Designing a minibinder against a CheW-like domain

The surface this minibinder covers is largely hydrophobic: a proline-rich loop, the strands beside it and the end of a helix. It belongs to a CheW-like domain-containing protein from Eubacteriales.

The target sequence: MNSKSSRELLCITGSEKNYALDLKWIAEIYADVHISPFPCLPPHYIGMYNYKGQIIPVISLEEADARILIIIRCNDCLFAMAVSKEPFIIDQKDVEEIDSLHPDTMSGLWAEQALYQMEGTLVSLLDIQSSVEKMQSMNEKEF

The starting binder, with 63 residues and three helices: NEFEELIKLLKEILGFDGDYFYRLIIKNAEEKLSSEEEKEEIKDALEALKIFKKEIEEAEKKQ

Predicted structure:
């Protein structure tokens, strides 16, 4: 009898630590993508992308040159996370949670919820639900 | 003017002016109206939207 809990995470190499997110949030991954820059966007938004006829925002994870898009679906909303290095799959059993992160811990616009360790490397677990909710609520507080 | 054109085209492309991404772009474009140098960003945004619209239309013809 297999456990119903998610055991696979997408891992993304970062400059000082790695990041991870549950595969359930991921619709597709595109490599070597041209992201169309779009002016009049706030920090961390780097452009927009036509995903199967729907225009979605592209949001950086880190400030490096990004060529890979991870399409994220949450609450019937689509966002793209832009990353610079090819992500890979890890099993949650191969990491150890070593800390909980403060609720306001962010990498750009992406919320972080826990810190894991894998083979001497720190891995920050992203909170996709909180990230999307924060991104949407920030625009509702204009004026 | 170009800002009004941006609003119109953005509604056409996103299909819904209540969408968060629409509102995000409009809010940031309004901030650019206070500077002549930043107003060039509005022109660039308008051109980018025209390109996206053509791409969407071409994709629909192939289906």
């Amino acid at each position: 009898m297999n456990s119903k809990s998610s055991r696979e995470l997408l891992c993304i190499t970062g400059s000082e630590k790695n990041y991870a997110l549950d595969l359930k949030w991921i619709a597709e991954i595109y490599a070597d993508v041209h992201i169309s820059p779009f002016p009049c966007l706030p920090p961390h938004y780097i452009g927009m992308y036509n995903y199967k006829g729907q225009i979605i925002p592209v949001i950086s994870l880190e400030e490096a040159d990004a060529r890979i898009l991870i399409i994220i679906r949450c609450n019937d909303c689509l966002f793209a996370m832009a990353v610079s290095k090819e992500p890979f799959i890890i099993d949650q059993k191969d990491v150890e949670e070593i800390d909980s992160l403060h609720p306001d811990t962010m990498s750009g616009l992406w919320a972080e919820q826990a810190l894991y360790q894998m083979e001497g490397t720190l891995v920050s677990l992203l909170d996709i639900q909180s990230s999307v909710e924060k991104m949407q609520s920030m625009n509702e507080k204009e004026f | 003017n170009e800002f009004e054109e941006l609003i119109k085209l953005l509604k056409e492309i996103l299909g819904f002016d209540g969408d968060y991404f629409y509102r995000l772009i409009i809010k940031n474009a309004e901030e650019k109206l206070s500077s002549e140098e930043e107003k060039e960003e509005i022109k660039d945004a308008l051109e980018a939207l025209k390109i996206f619209k053509k791409e969407i239309e071409e994709a629909e013809k192939k289906q």

Every structure here is modeled, and every outcome is a prediction drawn from those models rather than a measurement. Each trial mutates the working design, meaning the best binder so far.

1. Binder Leu14 rests on target Ile55, and binder Leu24 on target Pro42, Tyr45 and Asn139. Is predicted binding enhanced by L14Y with L24H? No, it is greatly diminished. The variant finds no reliable placement on the target. A polar histidine may suit the proline and tyrosine poorly, though the bulkier Tyr14 could also be responsible.

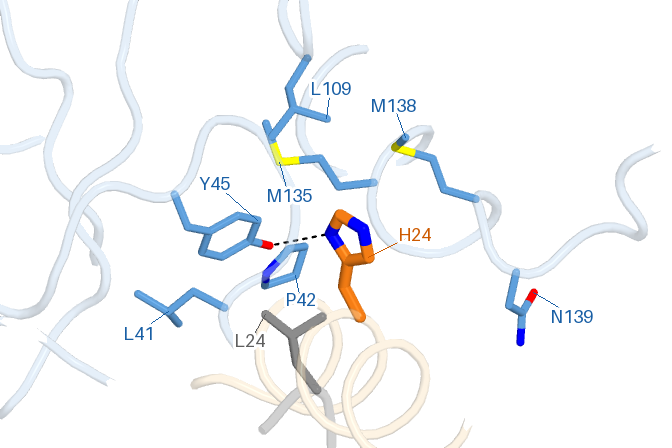
L24H near target Pro42, Tyr45 and Asn139, with the old side chain in gray, the new one in orange and target residues in blue. The close-ups each come from a single predicted structure, whose polar contacts are dashed; the discussion ignores those that don't recur across predictions.

2. On the binder's second helix, Ile25 touches target Phe38 and Leu41, while Asn28 lies along target Cys40, Leu41 and Pro42. If I25L and N28H were the only changes, would predicted binding remain the same? No, it would fall sharply. No convincing complex forms in the model. Both mutations reshape side chains facing the target's loop, which suggests a close fit there.

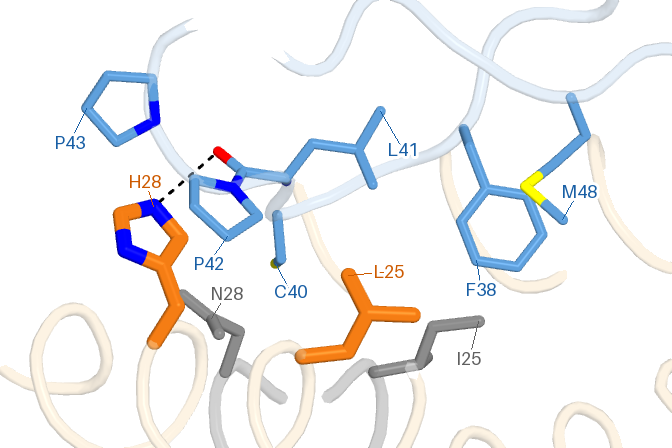
N28H and I25L beside target Phe38, Cys40, Leu41 and Pro42.

3. On the binder's third helix, Asp44 grazes target Pro39, and Phe52 sits against target Met48 and Ile55. What is the verdict on D44F with F52W? Strongly detrimental, the prediction says. The binder's position becomes uncertain. Tryptophan may be too large for the phenylalanine's space, but its effect cannot be separated from that of D44F.

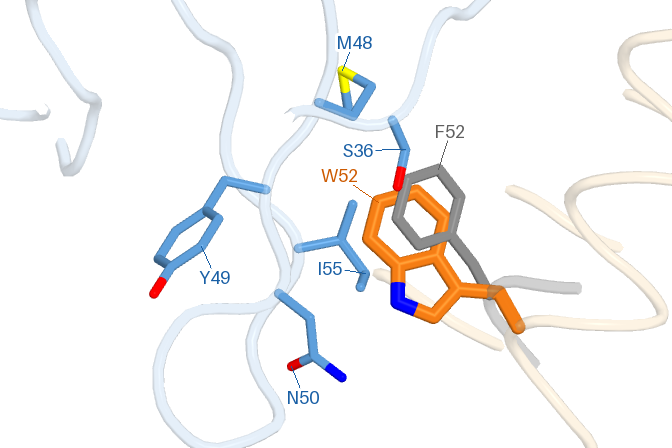
F52W among target Met48, Asn50 and Ile55.

4. Binder Phe21 nestles among target Leu41, Met48, Ile56 and Pro57, and the binder's own Ile56 meets target Ile55. Do F21I and I56S enhance predicted binding? No, they weaken it severely. The model cannot place the binder with confidence. Both mutations shrink hydrophobic side chains, probably leaving nonpolar target surface poorly covered.

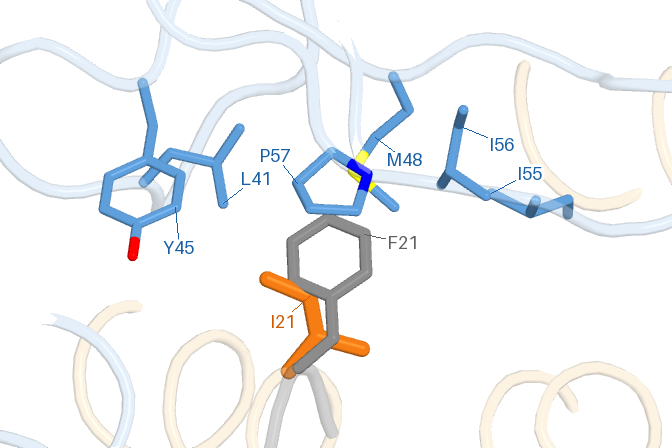
F21I surrounded by target Leu41, Met48, Ile56 and Pro57.

5. Binder Tyr20 contacts target Phe79, Gln136 and Asn139, with a backbone hydrogen bond to the last, and binder Lys32 touches target Cys40. With only Y20W and K32R changed, would predicted binding stay the same? No, it would increase, and both join the working design. Trp20 lies against target Tyr45, Pro57, Cys77, Met135 and Gln136. Arg32 keeps the Cys40 contact, and binder Glu55 gains a hydrogen bond to target Ser36. The broader ring plausibly fills this hydrophobic patch better, although the arginine may contribute.

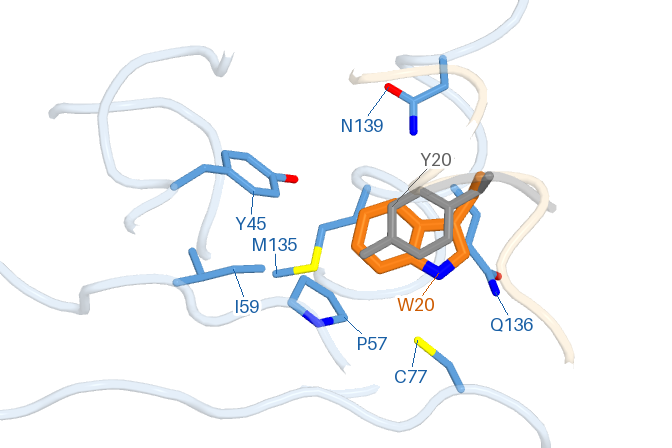
Y20W with target Tyr45, Pro57, Cys77, Met135 and Gln136.

6. Binder Ile25 leans on target Phe38 and Leu41, and binder Glu55 now bonds to target Ser36. The verdict on I25F with E55R? Highly detrimental to predicted binding. Phe25 keeps Phe38 but trades Leu41 for Cys40, and Arg55 has no lasting contact. Despite new hydrogen bonds to the target's loop, the binder's third helix loses contacts with target Phe38 and Met48, perhaps because the added ring pushes it away.

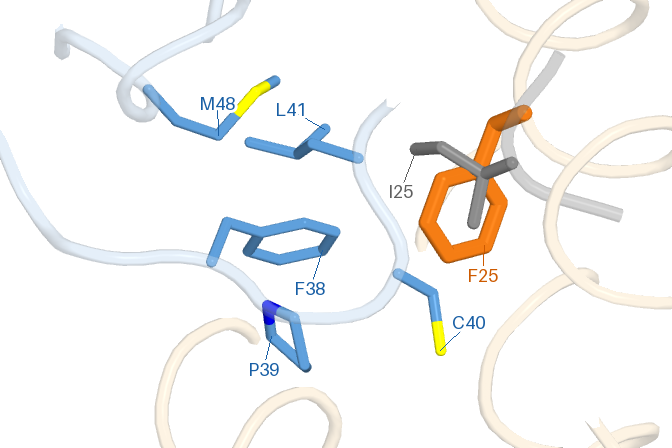
I25F next to target Phe38, Cys40 and Leu41.

7. Binder Ile13, on the first helix, touches target Ile55, and binder Arg32 touches target Cys40. Is modeled binding enhanced by I13M with R32L? No, it is diminished. Both new side chains keep their partners. Elsewhere, binder Asn28 gains a hydrogen bond to the target backbone but loses target Leu41, binder Leu49 leaves target Met48, and the bond to target Ser36 disappears. The cost may lie in these indirect adjustments.

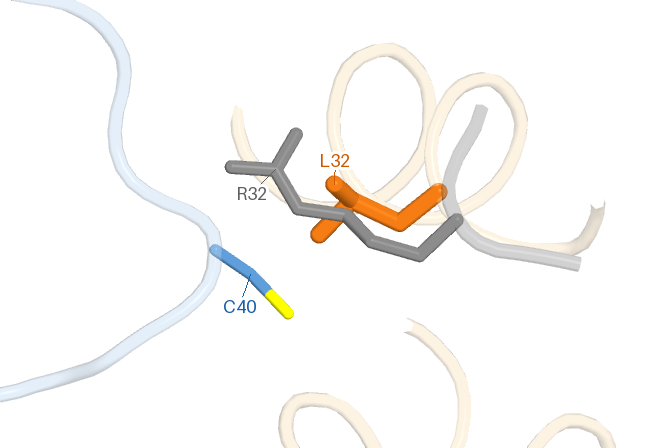
R32L beside target Cys40.

8. In the binder, loop residue Asp17 has no stable partner, Trp20 spans the patch from target Tyr45 to Met135, and Glu41 skims target Pro39 and Cys40. Would predicted binding hold steady with D17N, W20V and E41V? No, it would drop steeply. The binder shifts, with Asn17 hydrogen bonding to target Gln54 and the Ile55 backbone, and Val41 making no consistent contact. Val20 misses target Tyr45 and Pro57, and binder Phe21 loses target Leu41 and Met48. Removing the large ring is a likely cause.

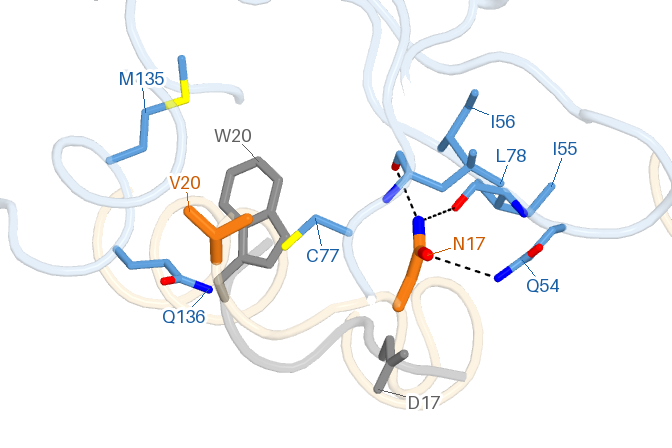
W20V and D17N with target Gln54, Ile55, Cys77, Met135 and Gln136.

9. Binder Ile13 meets target Ile55, binder Asn28 lines target Cys40, Leu41 and Pro42, and binder Ala59 just reaches target Asn50. What is the verdict on I13V, N28E and A59H? Beneficial in the prediction, so all three are carried forward. Val13 and Glu28 retain their predecessors' partners, while His59 reaches target Lys52 and Gly53. Binder Phe21 adds target Tyr45, though the Ser36 bond and binder Leu49's contact with target Met48 are lost. Histidine may help by extending the interface, but no mutation is tested alone.

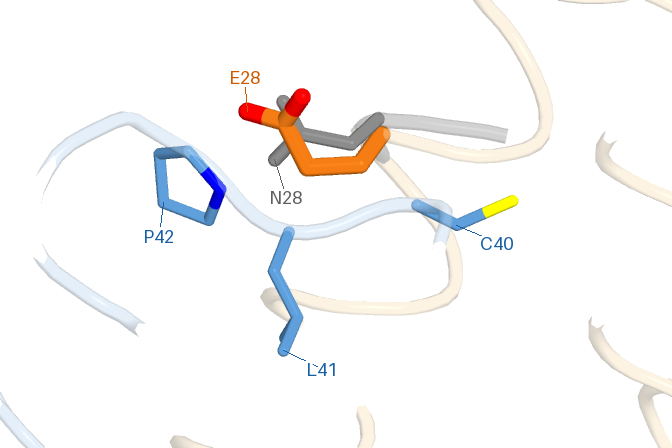
N28E along target Cys40, Leu41 and Pro42.

10. Binder Glu28 covers target Cys40, Leu41 and Pro42, and binder Glu55 brushes target Asn50. Do E28H and E55N enhance predicted binding? No, they diminish it. His28 loses Leu41, Asn55 has no steady partner, and binder Phe21 slips off target Tyr45. Histidine at 28 also featured in trial 2, hinting that its ring follows this loop poorly, though each time another mutation accompanies it.

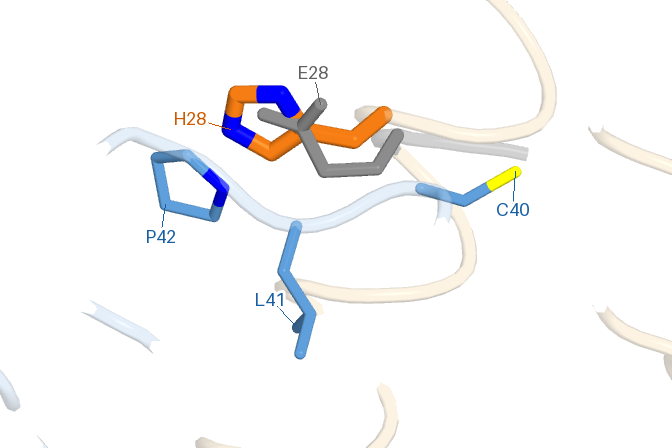
E28H facing target Cys40, Leu41 and Pro42.

11. Neither Asp17 nor Gly18, in the binder's loop, makes lasting contact with the target. If D17Q and G18H were the only differences, would predicted binding remain the same? Yes, roughly, and the working design stays as it is. Gln17 hydrogen bonds to target Gln54, while His18 touches target Ile56 and Pro57 and bonds to the Leu78 backbone. These added contacts do not explain the flat result.

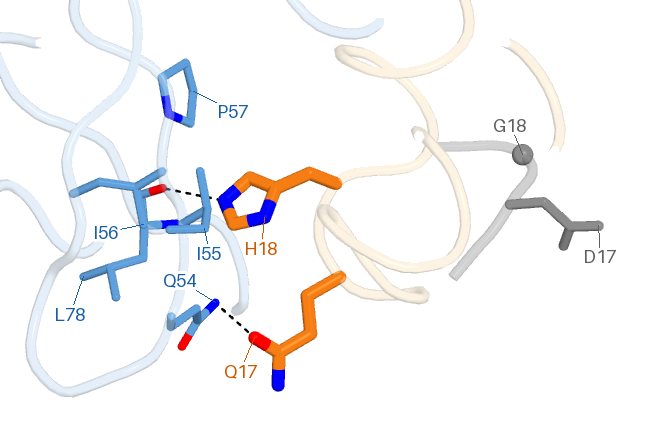
G18H and D17Q near target Gln54, Ile56, Pro57 and Leu78, with the old binder laid onto the new pose.

12. Binder Arg32 contacts target Cys40, binder Glu41 grazes target Pro39 and Cys40, and binder Leu49 presses on target Phe38. The verdict on R32E, E41Y and L49K? Severely detrimental to computed binding. No dependable pose emerges. Burying a charged lysine against Phe38 could be costly, though the charge reversal at 32 and the new tyrosine are also suspects.

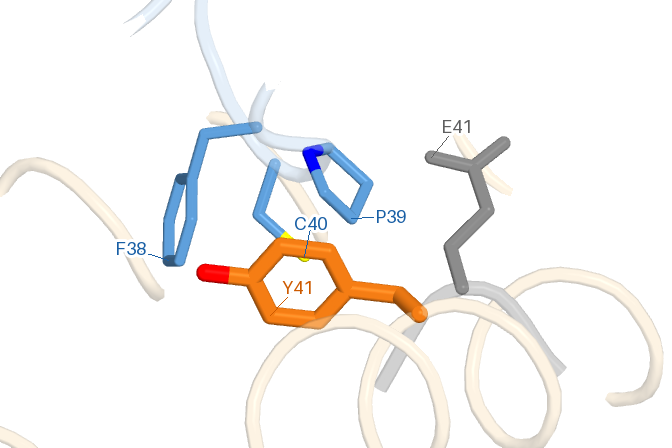
E41Y near target Phe38, Pro39 and Cys40, with the variant laid onto the earlier design's pose.

13. Binder Gly18 still lacks a stable partner, and binder Ala48 touches target Phe38. Is predicted binding enhanced by G18H with A48I? Yes, it is, and both enter the working design. His18 again meets target Ile56 and Pro57 and bonds to the Leu78 backbone, while Ile48 sets a larger hydrophobic group against Phe38. Some contacts lapse, including binder Trp20's with target Tyr45. Since G18H brought no net gain alongside D17Q, either A48I matters here or D17Q masked a benefit there.

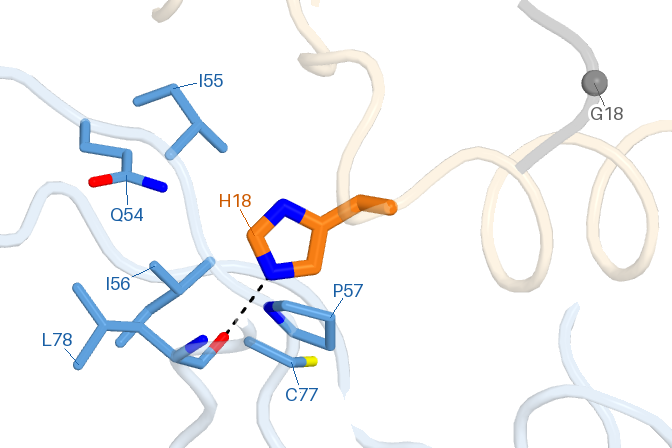
G18H near target Ile56, Pro57 and Leu78, with the old binder laid onto the new pose.

14. Binder His18 now bonds to the backbone of target Leu78, and binder Glu28 runs along target Cys40, Leu41 and Pro42. Would predicted binding be unchanged by H18M and E28S? No, it would decrease. Met18 touches target Ile56, Pro57 and Leu78 without that hydrogen bond. Ser28 bonds to the backbone of Cys40 and Leu41 but no longer reaches Pro42. Either the missing bond at 18 or the reduced coverage at 28 could account for the loss.

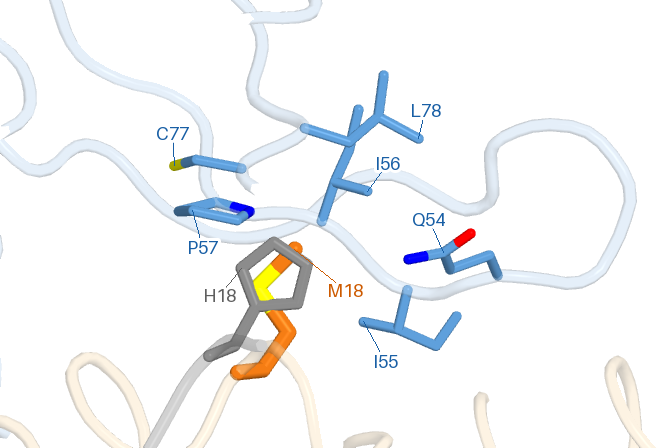
H18M against target Ile56, Pro57 and Leu78.

15. Binder Ile25 contacts target Phe38 and Leu41, and binder Glu41 now rests on target Pro39. What is the verdict on I25T with E41D? About neutral in the prediction, and neither is kept. Both residues retain their partners, and binder Arg32 gains a hydrogen bond to the Pro39 backbone. Threonine branches at its beta carbon as isoleucine does, unlike leucine or phenylalanine, so shape may be what counts at 25.

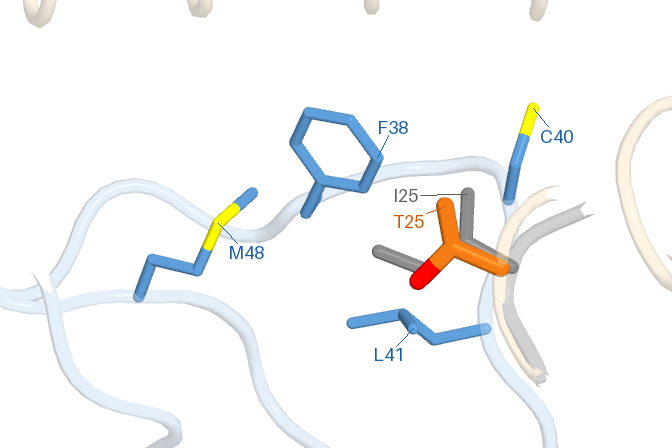
I25T beside target Phe38 and Leu41.

16. In the binder, Leu24 sits against target Pro42, Tyr45 and Asn139, Ile25 against target Phe38 and Leu41, and Glu41 against target Pro39. Do L24W, I25A and E41Q enhance modeled binding? No, they reduce it drastically. The complex can no longer be modeled reliably. A bulge at 24 beside a hollow at 25 probably spoils the fit of the second helix.

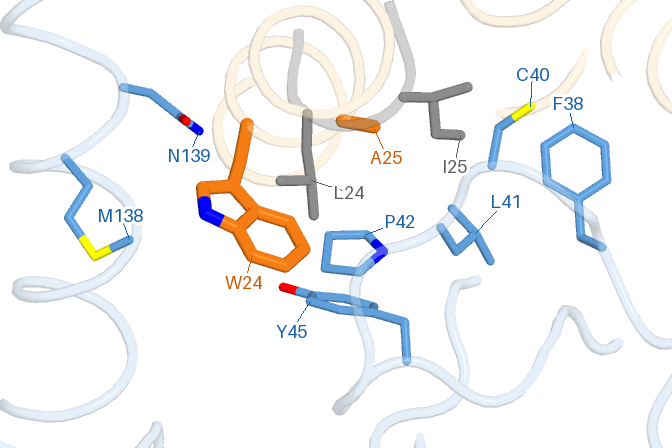
L24W and I25A with target Phe38, Leu41, Pro42, Tyr45 and Asn139.

17. Binder Arg32 lies against target Cys40, and binder Leu49 against target Phe38. If R32F and L49G were the only changes, would predicted binding remain the same? No, it would be far weaker. Phe32 makes no sustained contact, and Gly49 hardly reaches Phe38. Glycine removes a hydrophobic side chain and tends to destabilize helices, which may compound the loss at 32.

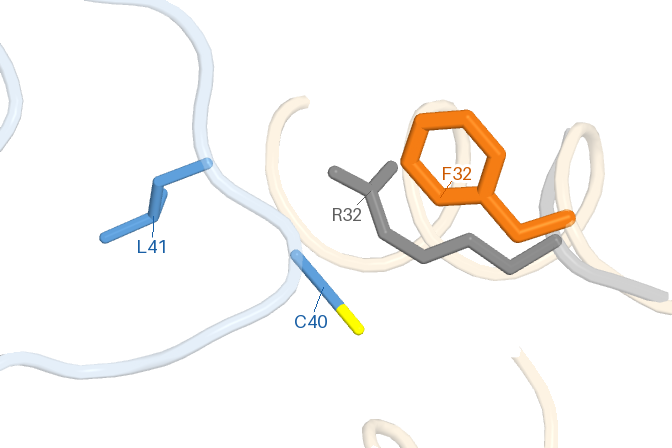
R32F near target Cys40 and Leu41.

18. Binder His18 engages target Ile56, Pro57 and the Leu78 backbone, while binder Glu41 touches target Pro39. The verdict on H18N with E41L? Detrimental to predicted binding. The new leucine keeps the Pro39 contact, but Asn18 exchanges the histidine's partners for a hydrogen bond to the backbone of target Ile55. Together with trial 14, this suggests that histidine offers a useful combination of packing and hydrogen bonding.

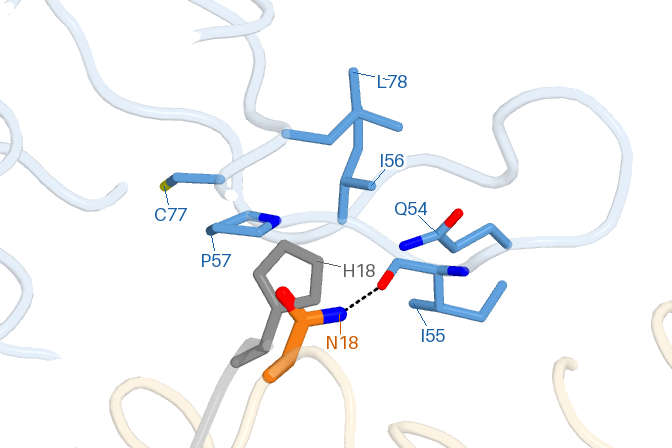
H18N alongside target Ile55, Ile56, Pro57 and Leu78.

The best design is the one from trial 13, carrying I13V, G18H, Y20W, N28E, K32R, A48I and A59H. It is predicted to bind far better than the starting binder, and its interface is modeled with confidence.

Its sequence: NEFEELIKLLKEVLGFDHDWFYRLIIKEAEERLSSEEEKEEIKDALEILKIFKKEIEEHEKKQ

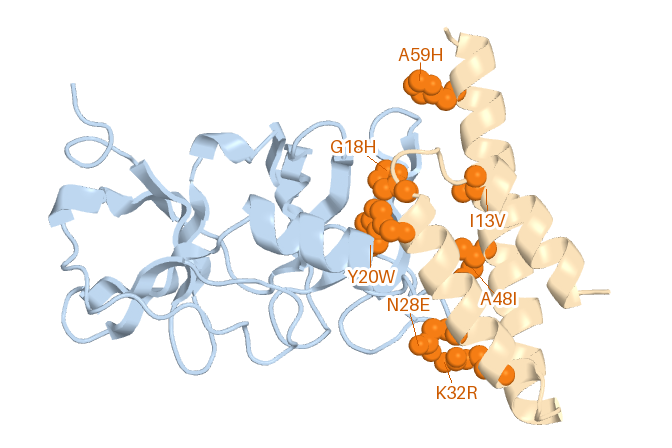
The whole final complex, with the target in pale blue, the binder in pale orange and the side chains that differ from the start as orange spheres.

So what does this target want? Mutations always came in groups, so preferences at single positions are inferences. The predictions favor a hydrophobic center on the binder's second helix: a broad aromatic at 20 against target Pro57, Cys77 and Met135, phenylalanine at 21 against target Leu41 and Met48, leucine at 24 against target Pro42 and Tyr45, and a beta-branched residue at 25 beside target Phe38. On the third helix, they favor aliphatic side chains at 48 and 49 around that same Phe38, with binder Phe52 and Ile56 joining the first helix's Val13 over target Ile55.

Around the rim, the predictions favor polar side chains that also pack: histidine at 18 bonding to the backbone of target Leu78, glutamate at 28 and arginine at 32 along the target's Cys40 loop, and histidine at 59 by target Lys52 and Gly53. They disfavor designs that shrink binder positions 20 or 21, put rings at 24, 25 or 28, enlarge 52, remove the positive charge at 32, or place lysine or glycine at 49. Extra hydrogen bonds at the edge do not appear to make up for lost packing in the center.